# Antibody side chains against MsrB

The target is peptide methionine sulfoxide reductase MsrB: MSNEKESNDLTPEQRYVTQDHGTEPAYSGKYNDTKTEGSYNCVCCGVELFSSSSKFDSGTGWPSFWEPASDESVETQEDLTLGMKRIEVHCQNCQAHLGHVFPDGPQPTGLRYCINSVSLDLEPKNLEED

The starting antibody Fv, with each chain numbered sequentially: VH: QVQLVETGGGLVQPGGSLRLSCEASEITLSRYSLTWVRQAPGKGLEWVSLILVNGKTYLSDSLKGRFTVSRDNSKNTMNLEMNSLRAGDTAVYYCARLEDIGMRLTLVWGQGTTVTVSS VL: AIQLTQSPSSLSASVGDRVTITCQATHDIRSNLNWYQQKPGKAPKLLIYDASTLYTGVPSRFSGSGFGTTFTFTISSLQPEDIATYFCHQIYNPRLIFGPGTKVEIK

Here is the predicted structure of the unmutated complex.
């Protein structure tokens, strides 16, 4: 009942990625070059997926992170589409497709979470904390 | 095989202008970032320009002020406006689109169009 | 800015020889390097992407390796149809970066 409203609230691009397992065009996403500190939350359900502290410039045209926000933020599964073996990444809470993870990332993890911008919603860190 | 076709090449005198177009019949170019790359006779590939899906453009530093890249989504084309042409601009000009294979970027190239700058 | 170099600039080899080409980046580009073949008068054709992944339909005698700044392209047994210029290519940031190419000829 509430899932239909959440699906209907997504833009066509968000639905194509998060529900239909699509990939946004490289360099099209608003978070590819973003340096803002904050939390990258699931666009579908709002849970925190990645922190800006793990974001890095990969040169790939998609936002990249070297780890999720917590051990419970994302799930992975084998993806054999396109005639290659990849590891798909999705939101653990709502199963929205996010992107893929590759073993070519920087230390400390050696991993690169290659994530579609349209699957994320950035919550900026407040400038002043008391 | 080749989905991109460059047009507008030809012979032009130094100081002249030329407009190249890159078009496709089976794909929507507005979904892709697009690039111009040129190759002088017997030489390597030289990047000319890039236009991203969001419309932002980049040009080789040596060509700024003389060349302009744009796209026309209503005609499904990318264009390269070339002004103040010199003999050193003689080359085959390729358009290419950025293509992802599993979130890894590659180029898909057009056939090329020849520009000759000669008196 | 990232620059790519290749060595050698040209080579001649016999049919059946092992051919090796090196691409060097000035900065760490991880595995973000592609290899293209360009035959005379033709547009470039993708052979290898992501440093080591063979593109669909490319013969298995072609291979690539490397990570970071140094990359190697190998033809295990050179064939007559492999006469071409081979170049490495990297997309890093919004600018496209090409190696200068290596011309491969048959003796």
């Amino acid at each position: 009942m509430s899932n239909e409203k959440e699906s209907n609230d997504l833009t066509p691009e968000q639905r194509y990625v998060t529900q239909d397992h699509g990939t946004e065009p490289a360099y099209s996403g608003k978070y590819n070059d973003t340096k803002t500190e904050g939390s990258y939350n699931c666009v579908c359900c709002g849970v925190e997926l990645f922190s800006s502290s793990s974001k890095f410039d990969s040169g790939t045209g998609w936002p990249s992170f070297w780890e999720p926000a917590s051990d419970e933020s994302v799930e992975t599964q084998e993806d054999l589409t396109l005639g290659m073996k990849r590891i798909e990444v999705h939101c653990q809470n709502c199963q929205a497709h996010l992107g893929h993870v590759f073993p070519d990332g920087p230390q400390p993890t050696g991993l690169r979470y290659c994530i579609n911008s349209v699957s994320l919603d950035l919550e900026p860190k407040n400038l002043e904390e008391d | 095989q080749v989905q991109l076709v460059e047009t507008g090449g030809g012979l032009v005198q130094p100081g002249g202008s030329l407009r190249l177009s890159c078009e496709a019949s089976e794909i929507t170019l507005s979904r892709y970032s697009l690039t111009w790359v040129r190759q002088a006779p017997g030489k390597g590939l030289e990047w000319v320009s890039l236009i991203l899906v969001n419309g932002k453009t980049y040009l080789s530093d040596s060509l700024k002020g003389r060349f302009t890249v744009s796209r026309d989504n209503s005609k499904n084309t990318m264009n390269l406006e070339m002004n103040s042409l010199r003999a050193g601009d003689t080359a085959v000009y390729y358009c290419a689109r950025l293509e992802d294979i599993g979130m890894r970027l590659t180029l898909v190239w057009g056939q090329g169009t020849t520009v000759t700058v000669s008196s | 800015a990232i620059q790519l170099t290749q060595s050698p600039s040209s080579l001649s080899a016999s049919v059946g020889d092992r051919v090796t080409i090196t691409c060097q980046a000035t900065h760490d580009i991880r595995s973000n390097l592609n290899w293209y073949q360009q035959k005379p008068g033709k547009a470039p054709k993708l052979l290898i992407y992501d440093a080591s992944t063979l593109y669909t339909g490319v013969p298995s005698r072609f291979s690539g390796s490397g990570f970071g700044t140094t990359f190697t392209f190998t033809i295990s047994s050179l064939q007559p149809e492999d006469i071409a210029t081979y170049f490495c290519h990297q997309i890093y940031n919004p600018r496209l970066i090409f190696g200068p190419g290596t011309k491969v000829e048959i003796k």

All structures and binding effects here are predicted by computer rather than measured.

## CDR-H3 and the light-chain loops

Q: Briefly, what does heavy Leu105→Phe / light Tyr92→Leu do to predicted binding?

A: It impairs it severely. Heavy Leu105 starts against the target's Ala26, Tyr27 and Trp62, and light Tyr92 against its Gly59. With both swaps, no reliable complex emerges. Phenylalanine may crowd the leucine's site, but either change could be responsible.

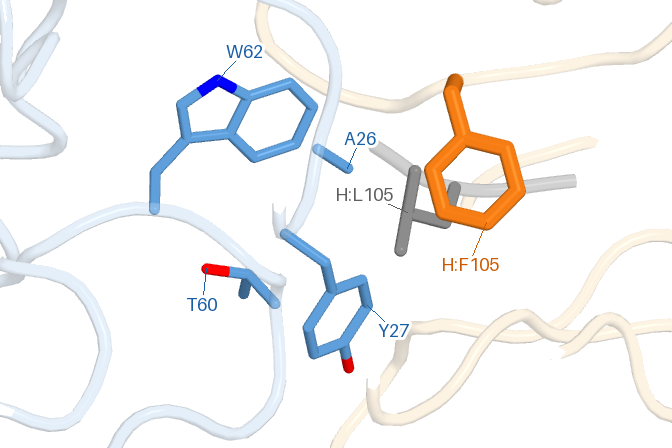
Heavy Leu105→Phe by target Ala26, Tyr27 and Trp62, with the old side chain gray, the new one orange and the target blue. These views use one predicted model apiece and draw its polar contacts as dashes; the text follows the consensus of the predictions, so the two can differ.

Q: True or false: light Thr53→Phe / light Pro94→Ala is predicted to bind less tightly than the starting design.

A: False; it binds more tightly in the model, and both swaps are kept. Neither old residue holds a steady contact. Phe53 now lies against the target's Met84, a good hydrophobic partner for a ring. Ala94 touches target Tyr27 and hydrogen-bonds to it through the backbone, perhaps using the amide hydrogen that proline lacks. Light Asn93 also gains a backbone bond with target Gly59. The swaps' separate contributions are unknown.

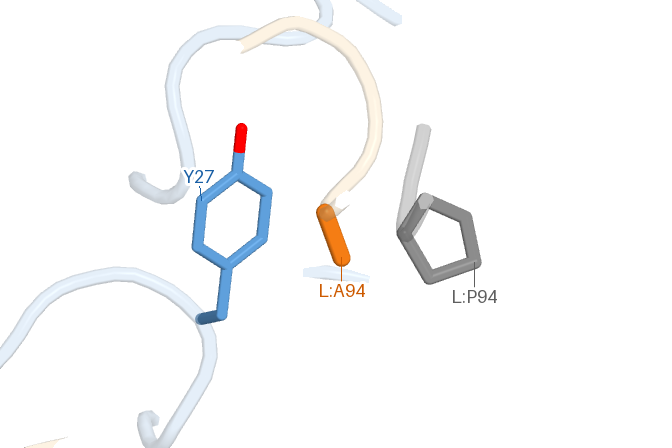
Light Pro94→Ala by target Tyr27.

Q: Is predicted binding lost with light Tyr92→Ile?

A: No, it is preserved, and Tyr92 stays. Isoleucine also rests on the target's Gly59, although neighboring light Ile91 loses touch with target Tyr27. The ring and hydroxyl seem dispensable.

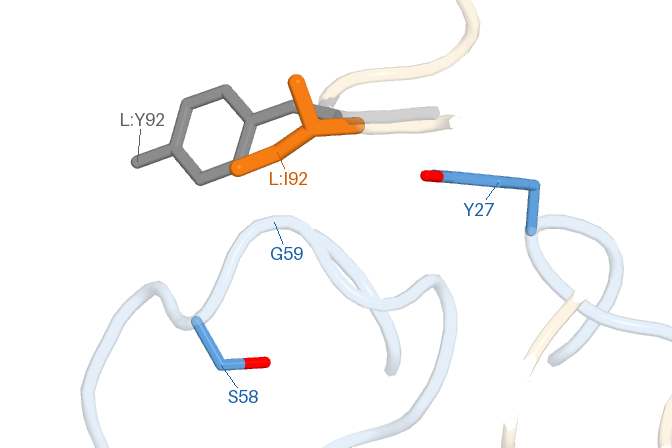
Light Tyr92→Ile by target Tyr27, Ser58 and Gly59.

## CDR-H2 and CDR-L1

Q: In brief, how does heavy Asn54→Asp / light Arg30→Tyr affect modelled binding?

A: It weakens it, so the pair is dropped. Heavy Asn54 touches the target's Ser28, while aspartate finds no steady partner. Light Arg30 hydrogen-bonds to the backbone of target Asp104 and Gly105; tyrosine only leans on Asp104. Either loss could matter.

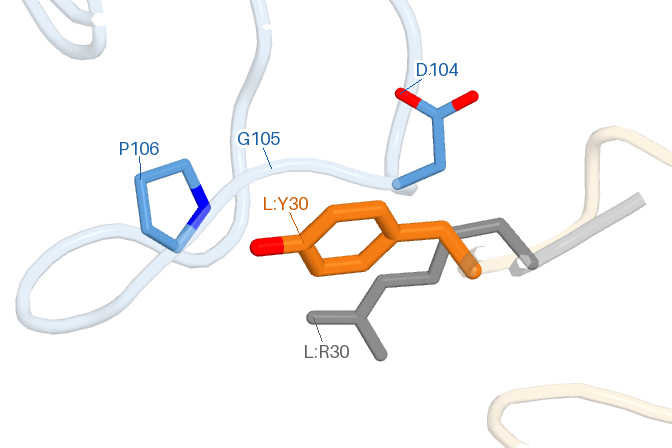
Light Arg30→Tyr by target Asp104, Gly105 and Pro106.

## CDR-H3 and its light-chain partners

Q: True or false: heavy Leu105→Ile / light Asn93→Tyr is expected to bind less tightly than the best design so far.

A: True, by a wide margin, and its placement on the target is uncertain. Isoleucine branches nearer the backbone than leucine and may fit poorly against the target's Ala26, Tyr27 and Trp62. Alternatively, a bulky tyrosine may disturb light Asn93's backbone bonds to target Tyr27 and Gly59.

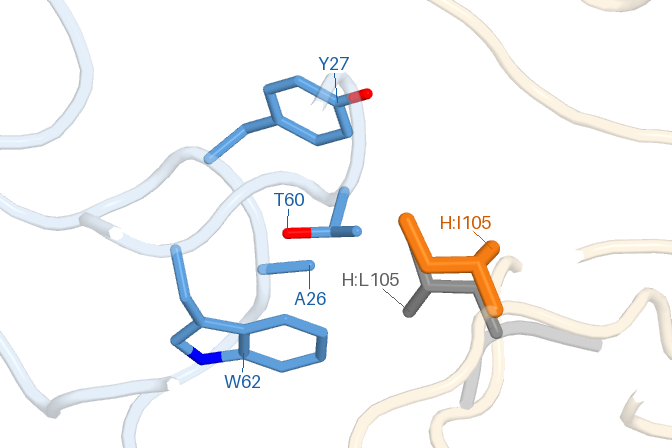
Heavy Leu105→Ile by target Ala26, Tyr27 and Trp62.

Q: Does heavy Gly102→Asp cost any predicted binding?

A: No, it brings a gain and is carried forward. Glycine offers only a backbone hydrogen bond to the target's Arg86. Aspartate fits against target Arg86 and His100 and forms a salt bridge with the arginine, while heavy Met103 reaches target Ile115. Added packing, charge pairing or both could explain the gain.

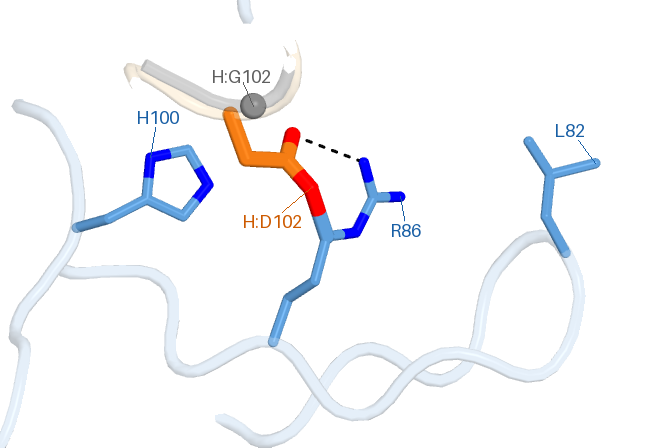
Heavy Gly102→Asp by target Arg86 and His100.

Q: Briefly, what is predicted for heavy Leu105→Met / light Arg30→Lys?

A: Weaker binding, so neither is kept. Heavy Met105 still meets the target's Ala26 and Trp62 but misses Tyr27. Light Lys30 stays against target Asp104 without arginine's hydrogen bond to its backbone. Keeping hydrophobicity and charge seems insufficient when the shapes change.

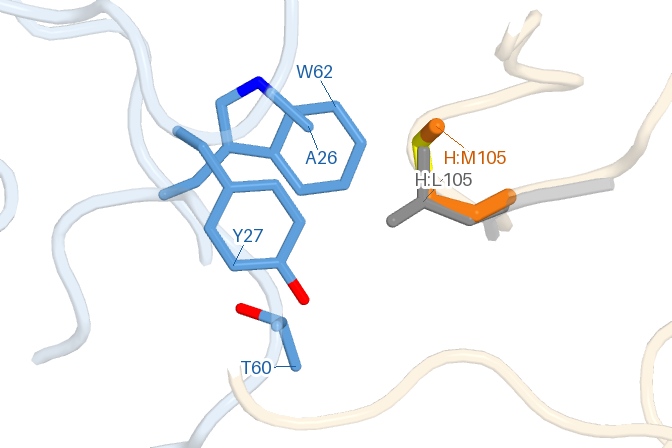
Heavy Leu105→Met by target Ala26, Tyr27 and Trp62.

Q: True or false: heavy Asp102→Thr loosens predicted binding.

A: False; it is roughly equal, and Asp102 remains. Threonine gives up the salt bridge, and nearby contacts with the target's Thr23 and Ile115 lapse, but it still sits against target Arg86 and His100. Filling this space apparently matters more than charge.

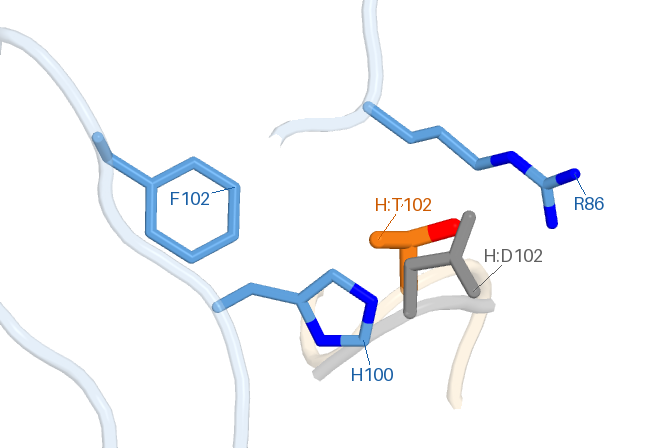
Heavy Asp102→Thr by target Arg86 and His100.

Q: Is modelled binding lost with light Tyr92→Phe / light Asn93→Gly?

A: Yes, it declines sharply, and the pair is discarded. The local contacts do not explain this: Phe92 touches the target's Ser58 and Gly59, and Gly93 keeps the backbone bonds. Farther away, contacts with target Thr23, Pro25 and Asp104 disappear. Since position 92 tolerates isoleucine, glycine loosening the loop is a plausible but untested cause.

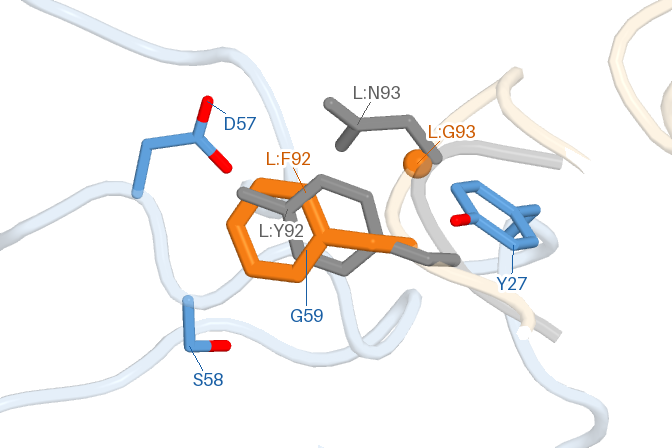
Light Tyr92→Phe / light Asn93→Gly by target Tyr27, Ser58 and Gly59.

Q: In short, what does heavy Leu105→Asp / light Arg30→Asp do to expected binding?

A: It greatly impairs it, leaving no trustworthy binding arrangement. Heavy Asp105 would bring a charge into leucine's hydrophobic site by the target's Tyr27 and Trp62. Light Asp30 would replace a hydrogen-bond donor with a negative charge beside target Asp104. Both seem unfavorable.

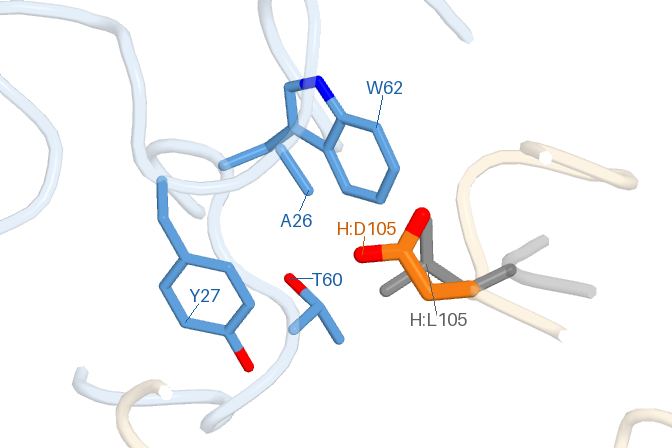
Heavy Leu105→Asp by target Ala26, Tyr27 and Trp62.

## The heavy-chain rim and CDR-L1

Q: True or false: heavy Ser33→Thr is predicted to bind less tightly than the best design so far.

A: False; the two are about level, and the swap is not adopted. Serine only grazes the target's Ala26, whereas threonine hydrogen-bonds to its backbone. The bond may merely replace one with water.

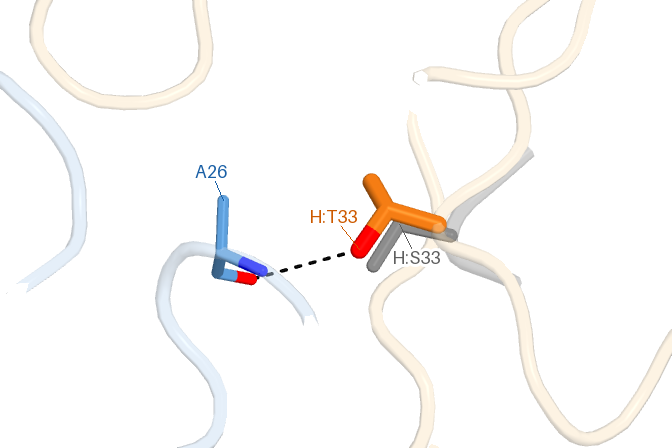
Heavy Ser33→Thr by target Ala26.

Q: Does predicted binding suffer with heavy Leu52→Met / heavy Asn54→Ile?

A: Yes, heavily, and the model cannot place this variant with confidence. Leu52 normally lies on the target's Tyr27, while Asn54 brushes target Tyr27 and Ser28. Flexible methionine may support the ring less well, or branched isoleucine may strain the loop.

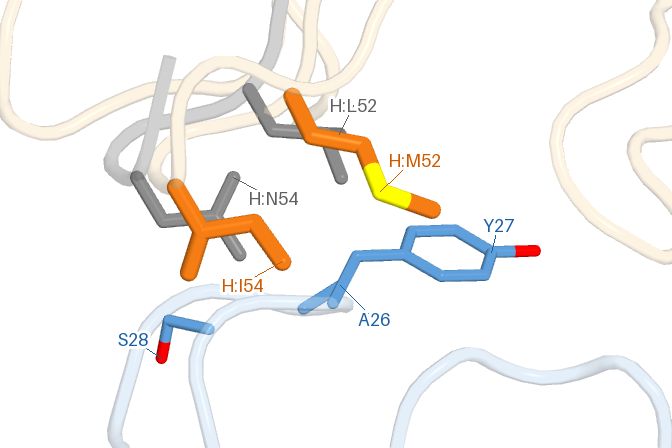
Heavy Leu52→Met / heavy Asn54→Ile by target Ala26, Tyr27 and Ser28.

Q: Briefly, how does heavy Ser33→Asn / light Arg30→Pro change modelled binding?

A: It improves it, and both swaps are kept. Heavy Asn33 bonds to the backbone of the target's Ala26. Light Pro30 gives up arginine's hydrogen bond but nestles against target Ser58, Asp104 and Arg112. Heavy Met103 also gains target Phe102, and light Phe67 gains target Pro103. Threonine's similar bond at heavy 33 brought no benefit, which points toward proline's compact fit, though neither swap is tested alone.

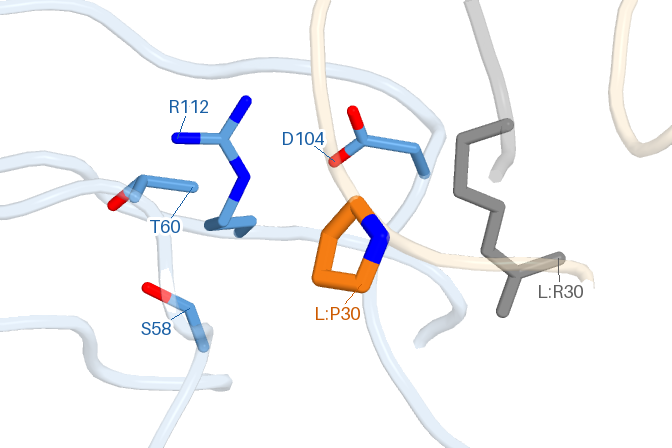
Light Arg30→Pro by target Ser58, Asp104 and Arg112, with the old binder laid onto the new pose.

## Around the target's Arg86 and Asp104

Q: True or false: heavy Asp102→Leu / light Leu54→Val weakens predicted binding.

A: False; it is about unchanged, and the best design so far stands. Like threonine, heavy Leu102 lies against the target's Arg86 and His100 without a salt bridge, again suggesting that occupancy is what counts. Light Val54 loses only a glancing contact with target Met84.

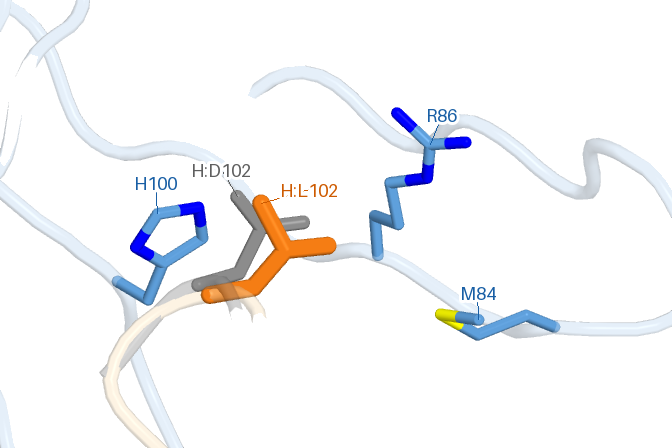
Heavy Asp102→Leu by target Arg86 and His100.

Q: Is predicted binding lost with heavy Arg104→Ala / light Pro30→Ile?

A: Yes, it declines, and the pair is set aside. Heavy Arg104 rests on the target's Phe102, while alanine only skims target Arg86. Light Ile30 keeps target Asp104 but loses Ser58 and Arg112. A new salt bridge from light Asp50 to target Arg86 apparently cannot offset the lost packing.

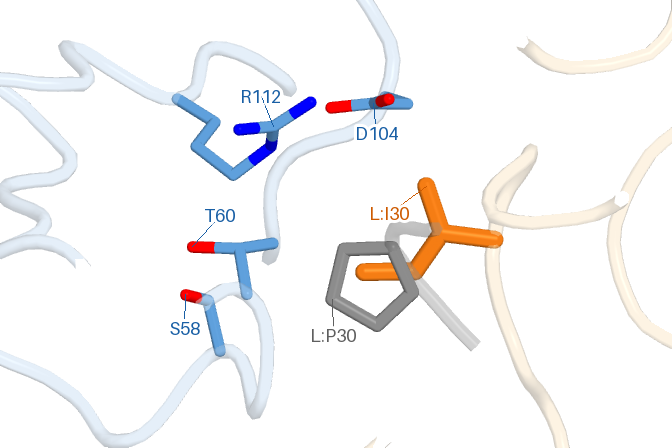
Light Pro30→Ile by target Ser58, Asp104 and Arg112.

## The whole interface

The best design overall carries heavy Ser33→Asn / heavy Gly102→Asp / light Arg30→Pro / light Thr53→Phe / light Pro94→Ala. It is predicted to bind far better than the start, with a confidently modelled interface.

Its sequence is: VH: QVQLVETGGGLVQPGGSLRLSCEASEITLSRYNLTWVRQAPGKGLEWVSLILVNGKTYLSDSLKGRFTVSRDNSKNTMNLEMNSLRAGDTAVYYCARLEDIDMRLTLVWGQGTTVTVSS VL: AIQLTQSPSSLSASVGDRVTITCQATHDIPSNLNWYQQKPGKAPKLLIYDASFLYTGVPSRFSGSGFGTTFTFTISSLQPEDIATYFCHQIYNARLIFGPGTKVEIK

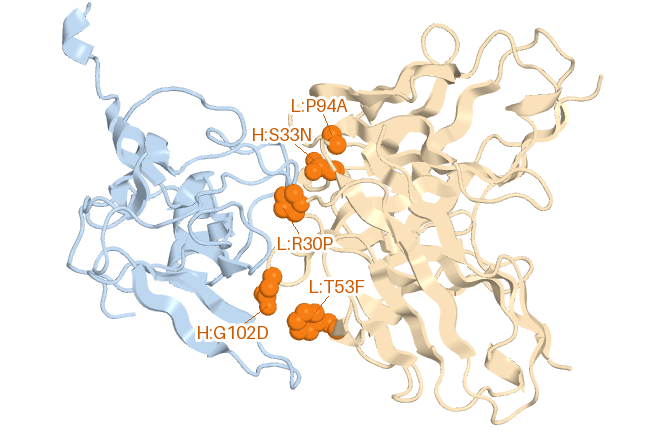
The final complex, with the target pale blue, the binder pale orange and side chains that differ from the start as orange spheres.

Q: What does this target want from a binder?

A: The predictions favor close packing, led by CDR-H3. Heavy Met103 spreads across the target's Trp62, Phe102, Cys114 and Ile115, flanked by heavy Asp100 at target Thr23 and heavy Arg104 at target Phe102. Heavy 102 does better with a side chain against target Arg86 and His100, charged or not. Leucine is favored at heavy 105, by target Ala26 and Trp62, and at heavy 52, by target Tyr27.

On the light chain, the favored design has compact proline at 30, an aromatic ring at 53 against target Met84, and Asn93 and Ala94 presenting their backbone to target Gly59 and Tyr27. Light 92 accepts tyrosine or isoleucine.

The predictions argue against replacing heavy Leu105, Leu52 or Asn54 or light Asn93, trimming heavy Arg104, or putting an acid beside target Asp104, though all these warnings come from paired swaps. An extra hydrogen bond or salt bridge alone is no assurance of a predicted gain.